A methionine projecting from a helix sat among leucines and a phenylalanine on the modelled binding surface of the target, an antibiotic biosynthesis monooxygenase from Actinomycetota. The binder was a nanobody. All structures and changes in binding described here were computed, and none was measured.

Target sequence: MSKIAVLAKLTTVDGKRDDAVSAFAPMFDHVRANEAGTLVYALHKDQNDANVLWFYELYDGQDSLTAHSGSDTMKSLQLKGLLAGRPELTMLDPAAAKGLDF

Starting nanobody: QVQLVETGGGLVQPGGSLRLSCAASGFNFGLYKMGWARQVPGKGLEWVSYIDGSGAATYQDSVKGRFTISRDNAKSTVYLQMNSLKPEDTAVYYCATRPLYSYGFETEISWGQGTQVTVSS

Here is the predicted structure of the unmutated complex.
Amino acid sequence: MSKIAVLAKLTTVDGKRDDAVSAFAPMFDHVRANEAGTLVYALHKDQNDANVLWFYELYDGQDSLTAHSGSDTMKSLQLKGLLAGRPELTMLDPAAAKGLDF
Amino acid sequence: QVQLVETGGGLVQPGGSLRLSCAASGFNFGLYKMGWARQVPGKGLEWVSYIDGSGAATYQDSVKGRFTISRDNAKSTVYLQMNSLKPEDTAVYYCATRPLYSYGFETEISWGQGTQVTVSS
């Protein structure tokens, strides 16, 4: 019922940031085609740190977040050698927005 | 850092009930799968039950219908209600967690310290 937002900081191996962006293409294809409950799935390059990417994600509820996280597509992403470690995730309650429905 | 603290273990007669609790801290609880495992003396560690973020639960066959796992995301707590207890259920019960996101990395299971459940006539 309540929407859930996630802010994820991804740190890439030096020189691998653009490769990491490209490696997420199958996940974007899957989200666009199959995840109606993933309301926002947006990847951003950090302007000051060439090894950092940011995801902003918005889900219509916990079921959709769980489905995204447990998908076969997520499990199959070829990120080894591109990320320096697991992403740092921050779970957020939506409070106010312009451009998003909450 | 992940912290899991189990409570609610104890000594109970066959047919009795116990409710285990696991208080979690140090991570974004809603992004983690939660579960219970048990170490039976002289045997390996075995999964008992797990519950995903949506509340969907899975149980090993030997506990189905007797044990109920639940979670309270607001309190960052997972529970195991254990009814109709049998001597075979005697074990140290561990709370466990792993992230929902893997990003191609192996996810490590984080474990609590365990709580003893003893079922004896």
């Amino acid at each position: 019922m309540s929407k859930i937002a996630v802010l994820a900081k991804l740190t890439t191996v030096d020189g691998k940031r653009d490769d990491a962006v490209s490696a997420f293409a199958p996940m974007f294809d899957h989200v666009r085609a199959n995840e109606a409950g993933t309301l926002v799935y947006a990847l951003h390059k950090d302007q000051n740190d060439a090894n950092v990417l940011w995801f902003y994600e918005l889900y219509d509820g916990q079921d959709s977040l769980t489905a995204h996280s447990g998908s076969d597509t997520m499990k199959s992403l070829q990120l080894k050698g591109l990320l320096a470690g697991r992403p740092e995730l921050t779970m957020l309650d939506p409070a106010a927005a312009k451009g998003l429905d909450f | 850092q992940v912290q899991l603290v189990e409570t609610g273990g104890g000594l109970v007669q066959p047919g009795g009930s116990l409710r285990l609790s696991c208080a979690a801290s140090g991570f974004n609880f809603g992004l983690y799968k939660m579960g219970w495992a048990r170490q039976v003396p002289g045997k390996g560690l075995e999964w008992v039950s797990y519950i995903d973020g949506s509340g969907a639960a899975t149980y090993q066959d030997s506990v189905k219908g007797r044990f109920t796992i639940s979670r309270d995301n607001a309190k960052s707590t997972v529970y195991l209600q254990m009814n109709s207890l049998k001597p075979e259920d005697t074990a140290v019960y561990y709370c466990a967690t792993r992230p929902l996101y893997s990003y191609g990395f192996e996810t490590e299971i984080s474990w609590g310290q365990g709580t003893q459940v003893t079922v004896s006539s």

Residues are numbered sequentially along each chain, without an antibody numbering scheme. At the start, the binder's CDR1 touched target Q62, L65, L89 and M91, and CDR2 lay against target D63 and T66. CDR3 brought the binder's Y101, Y103 and F105 to the surface around that methionine, M74. Every substitution was made in the incumbent, the best binder so far, and judged against it.

## Step 1: L31Y and Y101V

Affinity annotation (L31Y, Y101V): predicted decline from the incumbent. In CDR1, L31 had nestled against target L65, L89 and M91, while Y101 in CDR3 had hydrogen-bonded to target E57 and Y59. The variant could not be placed reliably. Crowding at 31 or lost reach at 101 could have been responsible, and the pair was discarded.

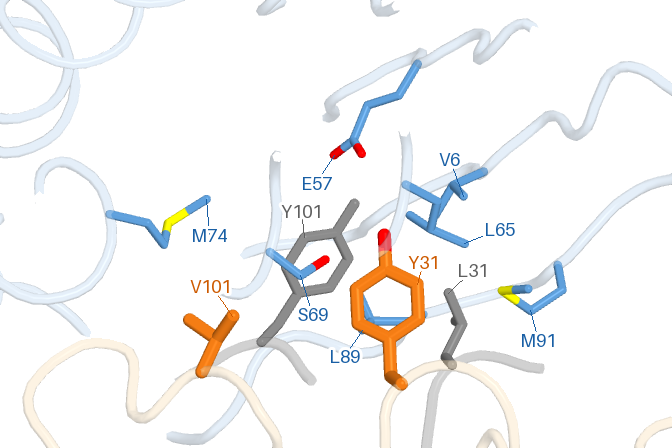
L31Y and Y101V near target E57, L65, M74, L89 and M91, with old side chains gray, new ones orange and target residues blue. Each close-up shows one of several predicted models, with close polar atoms joined by dashes; a bond that most other predictions lack is treated as absent in the text.

## Step 2: Y103F

The Y103F variant was predicted to be about as able to bind the target as the incumbent. This CDR3 tyrosine had touched target F24, L79 and P87. Phenylalanine kept F24 and P87 and traded L79 for M74 and L89, while the binder's Y101 lost M74. The hydroxyl seemed dispensable among these nonpolar neighbours, but the incumbent stayed.

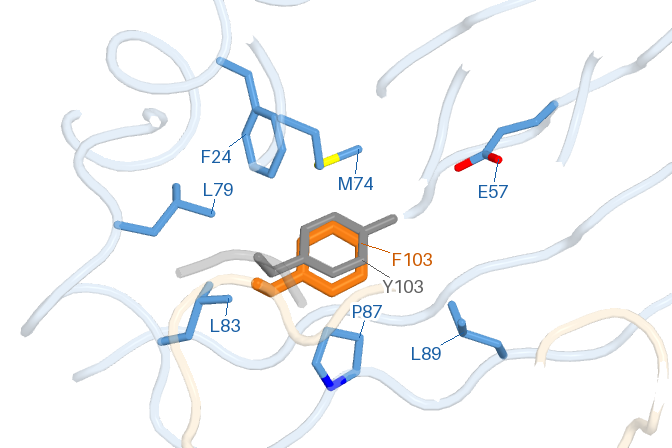
Y103F with target F24, M74, L79, P87 and L89.

## Step 3: G30S and F105S

The model said G30S with F105S greatly weakened the interface. G30 in CDR1 had made a backbone hydrogen bond to target Q62, and F105 in CDR3 had covered target L83, G85 and R86. No dependable pose emerged. Losing nonpolar surface at 105 was a plausible cost, though inseparable from the change at 30.

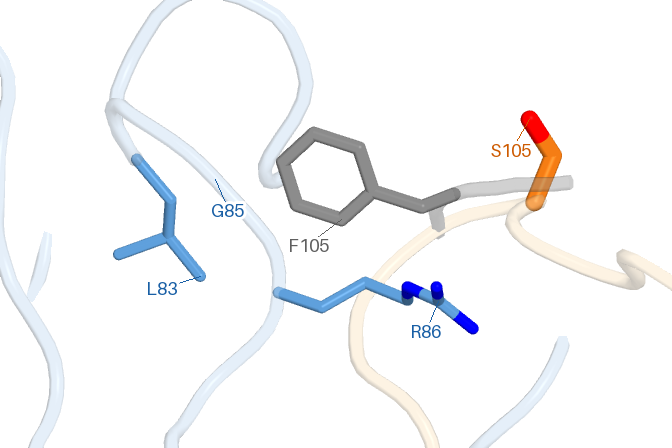
F105S laid onto the earlier design's pose, with target L83, G85 and R86.

## Step 4: Y101M

Upon Y101M, the complex was predicted to form more readily. Methionine gave up the tyrosine's hydrogen bonds to target E57 and Y59 and its contacts with L65, H68 and L89. It kept target S69 and M74, and its backbone bonded to R86. The binder's S54 also gained a hydrogen bond to target T66. A flexible nonpolar chain may have let the loop settle better than a rigid ring did. Y101M was carried forward.

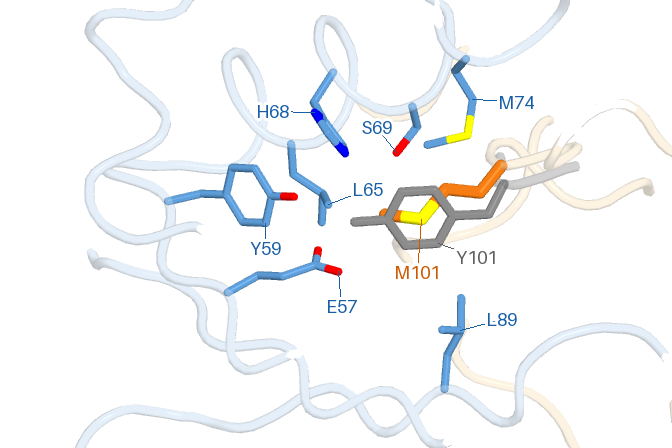
Y101M with target E57, Y59, H68, S69 and M74.

## Step 5: Y103R

Affinity annotation (Y103R): large predicted decline from the incumbent. The tyrosine had rested among target F24, M74, L79 and P87, and the arginine variant had no trustworthy placement. Burying a charge in this greasy pocket was probably too costly, whereas the uncharged phenylalanine had been tolerated.

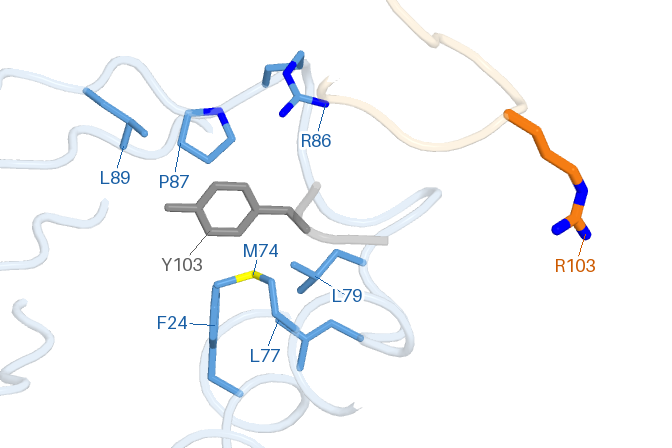
Y103R laid onto the earlier design's pose, with target F24, M74, L79 and P87.

## Step 6: G104L

The G104L variant was expected to be much less able to bind the target. G104 in CDR3 had shared a backbone-to-backbone hydrogen bond with target M74, and with leucine the binding geometry became uncertain. Such a close approach of main chains may have left no room for a side chain, or required angles that glycine adopts most easily.

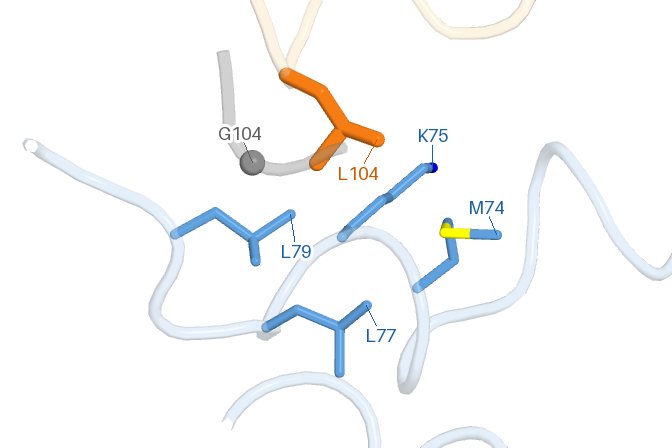
G104L with target M74, K75, L77 and L79.

## Step 7: G30D and T107P

The model said G30D with T107P weakened the interface. D30 touched target M91 but lacked the glycine's backbone bond to Q62. In CDR3, P107 only grazed target R86, as threonine had. The binder's E108 gained a salt bridge with R86, while its S54 lost hydrogen bonds to target D63 and T66. The salt bridge evidently did not rescue the pair, and neither substitution could be blamed alone.

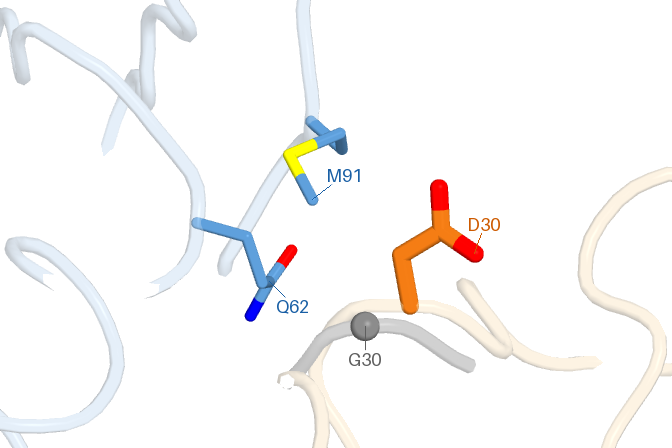
G30D with target Q62 and M91.

## Step 8: G30Y

Upon G30Y, the complex was predicted to form less readily. Tyrosine reached target I4, Q62, L65 and M91, and the backbone bond moved from Q62 to T66. The binder's Y103 gained target L83, but its N28 and L31 both lost their hold on target L89, and its D52 left target T66. The ring appeared to win its contacts by displacing its neighbours.

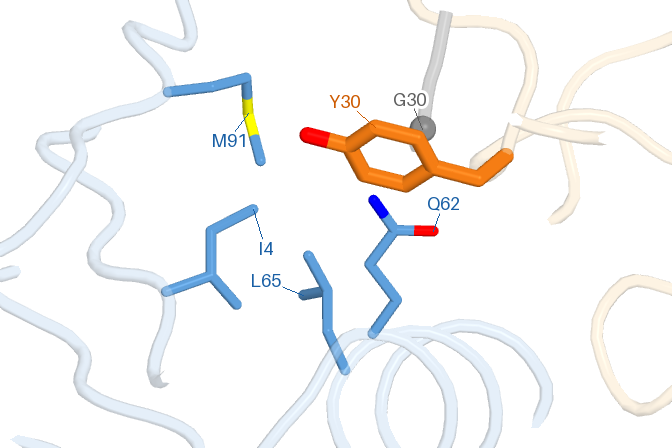
G30Y with target I4, Q62, L65 and M91.

## Step 9: L31F

Affinity annotation (L31F): large predicted decline from the incumbent. Leucine had fitted against target L65, L89 and M91, whereas phenylalanine yielded no credible pose. Both are hydrophobic, so size or shape was the likelier problem. This agreed with step 1, where an aromatic ring at 31 had been part of an unfavorable pair.

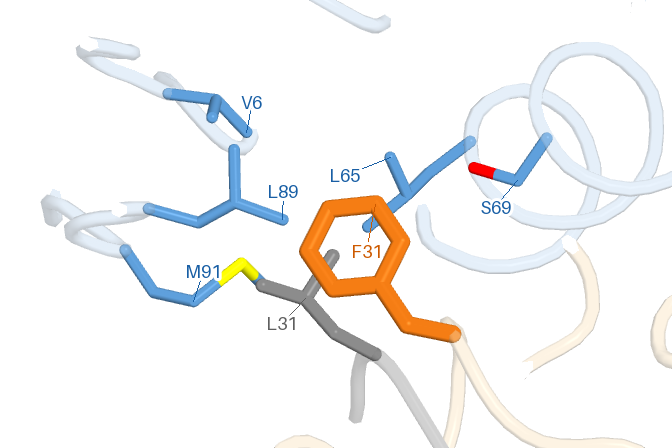
L31F with target V6, L65, L89 and M91.

## Step 10: G53N

The G53N variant was predicted to be far less able to bind the target. G53 in CDR2 had only brushed target Q62 and T66, yet asparagine left the complex without a reliable arrangement. Such light contacts did not explain the loss. Glycine may have been needed for the loop's turn, or for clearance beside the target helix.

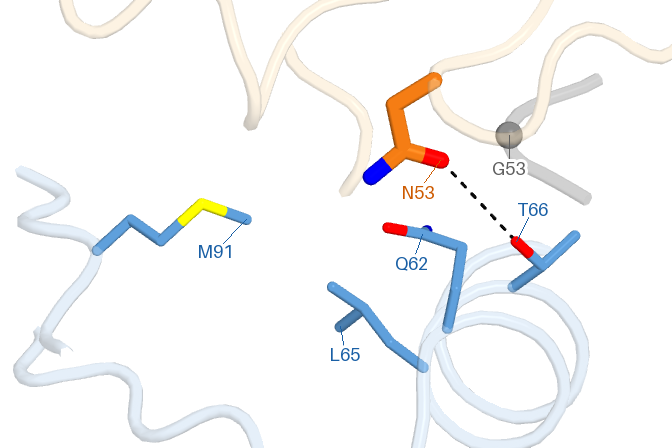
G53N with target Q62, L65, T66 and M91.

## Step 11: L100E and Y103F

The model said L100E with Y103F strengthened the interface. In CDR3, E100 kept the leucine's contact with target S69 and added G70, a small, fairly polar surface that could plausibly accommodate glutamate. F103 lay against target L79, P87 and L89, leaving F24 and M74. The binder's framework N73 gained a hydrogen bond to target Q62, while its S54 lost those to D63 and T66. Y103F had been neutral in an earlier background, which hinted at a role for E100 without isolating it. Both were carried forward.

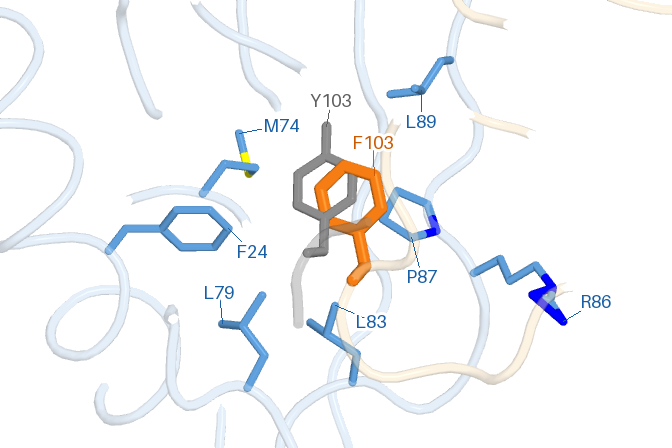
Y103F with target F24, M74, L79, P87 and L89.

## Step 12: D52Y and F103V

Upon D52Y with F103V, the complex was predicted to form much less readily. D52 in CDR2 had touched target T66, and F103 had spanned target L79, P87 and L89. The variant could not be positioned with confidence. Valine may have underfilled the pocket, or tyrosine may have crowded the helix.

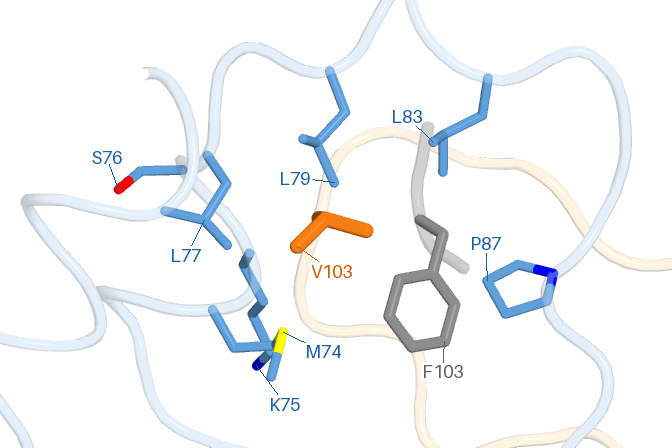
F103V laid onto the earlier design's pose, with target M74, L79, L83 and P87.

## Step 13: F105L

Affinity annotation (F105L): predicted improvement over the incumbent. Leucine left the phenylalanine's partners, target L83, G85 and R86, and lay against K80. Elsewhere, the binder's M101 regained target L89, its F103 regained F24, and its N28 bonded to the backbone of M91, although its N73 lost the bond to Q62. A smaller nonpolar group at 105 may have let the neighbouring residues sit deeper. F105L was carried forward.

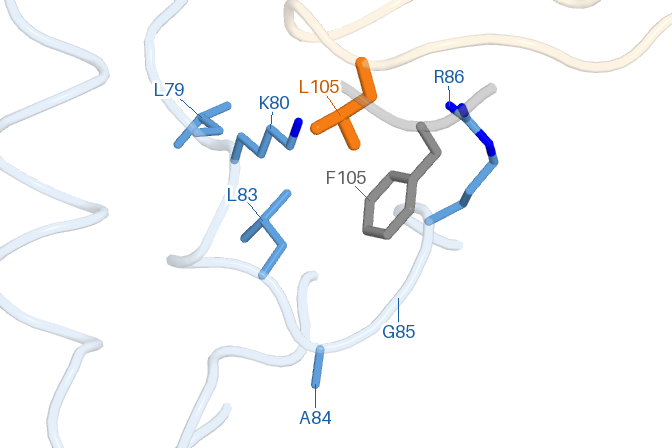
F105L with target K80, L83, G85 and R86.

## Step 14: G104S

The G104S variant was expected to be much less able to bind the target. The glycine had still held its main-chain bond to target M74, and serine gave no convincing pose. A small polar side chain had now fared as poorly as leucine, suggesting a need for glycine itself.

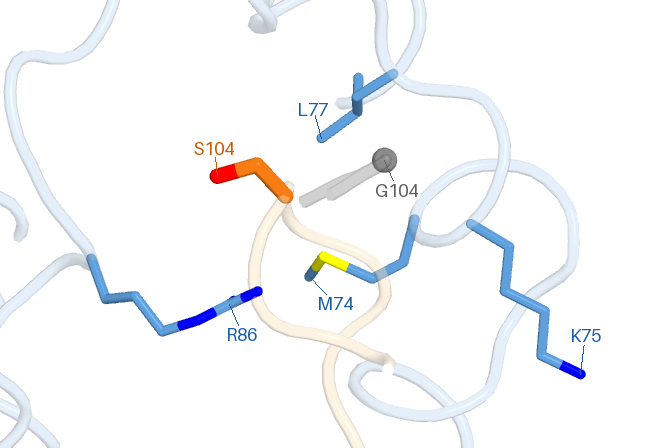
G104S laid onto the earlier design's pose, with target M74, K75, L77 and R86.

## Step 15: N28P

The model said N28P strengthened the interface. This CDR1 asparagine had hydrogen-bonded to the backbone of target L89 and M91 and touched T90 and M91. Proline kept only the contact with M91, so the contacts did not explain the gain. Its ring may have held CDR1 in a suitable shape. N28P was carried forward.

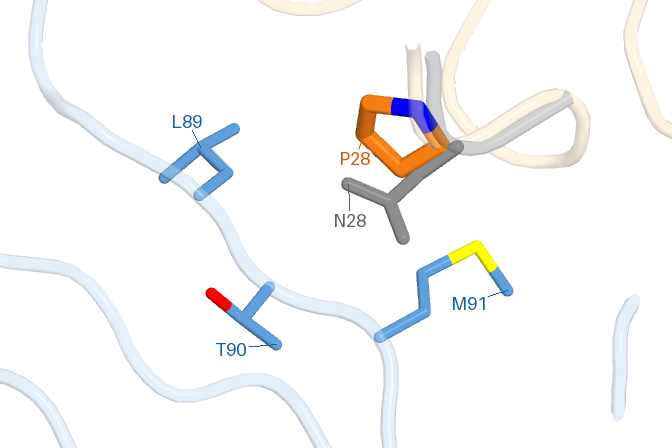
N28P with target L89, T90 and M91.

## Step 16: P28V

Upon P28V, the complex was predicted to form less readily. Valine touched target M91 just as proline had. Since both are small and nonpolar, the difference pointed toward proline's restraint of the backbone.

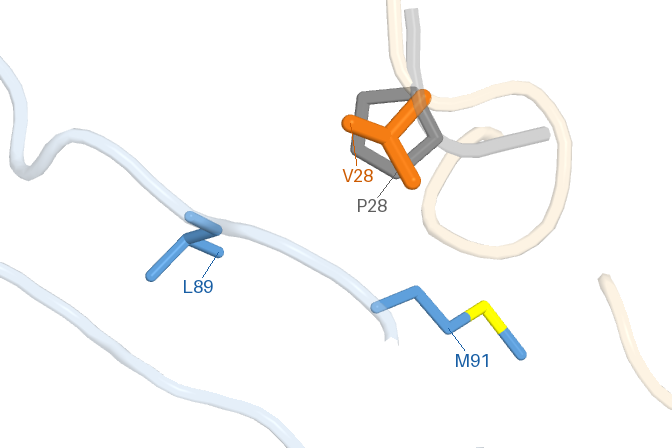
P28V with target L89 and M91.

## Step 17: G30Q

Affinity annotation (G30Q): predicted decline from the incumbent. Glutamine retained the backbone bond to target Q62, added a side-chain bond to it, and touched M91. These richer contacts did not account for the decline. As with tyrosine, replacing glycine may have strained the loop.

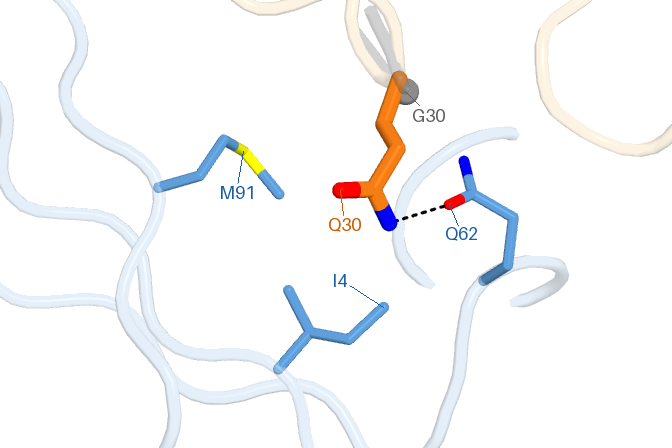
G30Q with target I4, Q62 and M91.

## Step 18: G30P and T107N

The G30P and T107N variant was predicted to be less able to bind the target. P30 kept the backbone bond to target Q62 and touched M91, while the binder's P28 lost M91. N107 hydrogen-bonded to target R86, which threonine had merely skimmed. The substitutions were not separated, though the result matched the other replacements of G30.

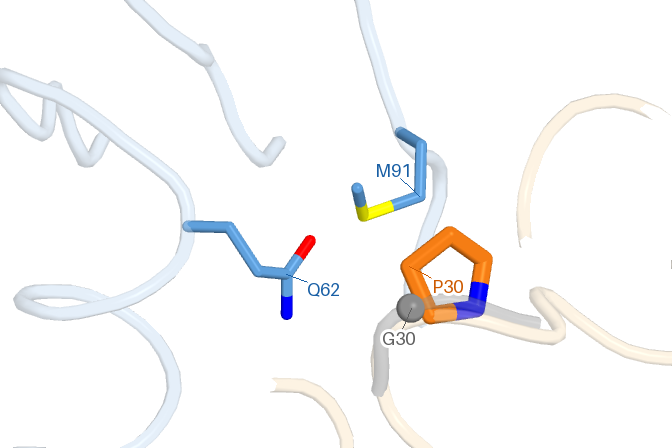
G30P with target Q62 and M91.

## Step 19: P28R

The model said P28R weakened the interface. Arginine kept the contact with target M91 and added T90, but made no hydrogen bond or salt bridge. Like valine, it lacked proline's backbone constraint, which again seemed to matter more than added contact.

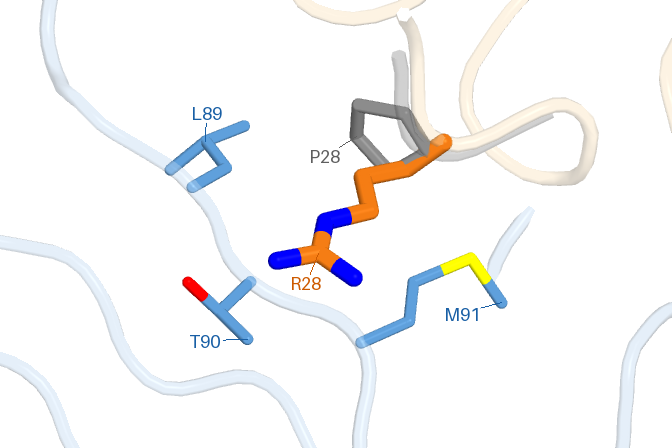
P28R with target L89, T90 and M91.

## What the target wanted

The best design was the incumbent from step 15, carrying N28P, L100E, Y101M, Y103F and F105L. It was predicted to bind far better than the starting nanobody, with a confidently modelled interface.

Final nanobody: QVQLVETGGGLVQPGGSLRLSCAASGFPFGLYKMGWARQVPGKGLEWVSYIDGSGAATYQDSVKGRFTISRDNAKSTVYLQMNSLKPEDTAVYYCATRPEMSFGLETEISWGQGTQVTVSS

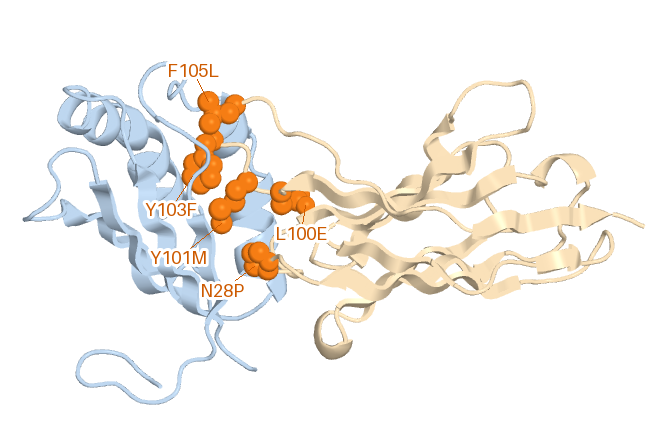
The whole final complex, with the target pale blue, the binder pale orange and side chains that differ from the start as orange spheres.

In CDR3, the predictions favored a flexible methionine at 101 against target S69, M74 and L89, with a backbone bond to R86. They favored an uncharged aromatic ring at 103 among target F24, M74, L79 and P87, glycine at 104 for the main-chain bond to M74, and leucine at 105 beside K80. Glutamate at 100 was favored only as part of a pair and was not among the final contacts.

In CDR1, they favored proline at 28 against target M91, glycine at 30 bonded to Q62, and leucine at 31 against L65, L89 and M91. In CDR2, G53 was best left alone, between D52 and S54, which together met target D63 and T66. The binder's framework N73 again bonded to target Q62 in the final model.

The predictions argued against arginine at 103, an aromatic ring at 31, and every side chain tried at 30, 53 or 104. Extra contacts and hydrogen bonds were an unreliable guide, and this surface appeared to prefer well-fitted nonpolar side chains on loops that kept their shape.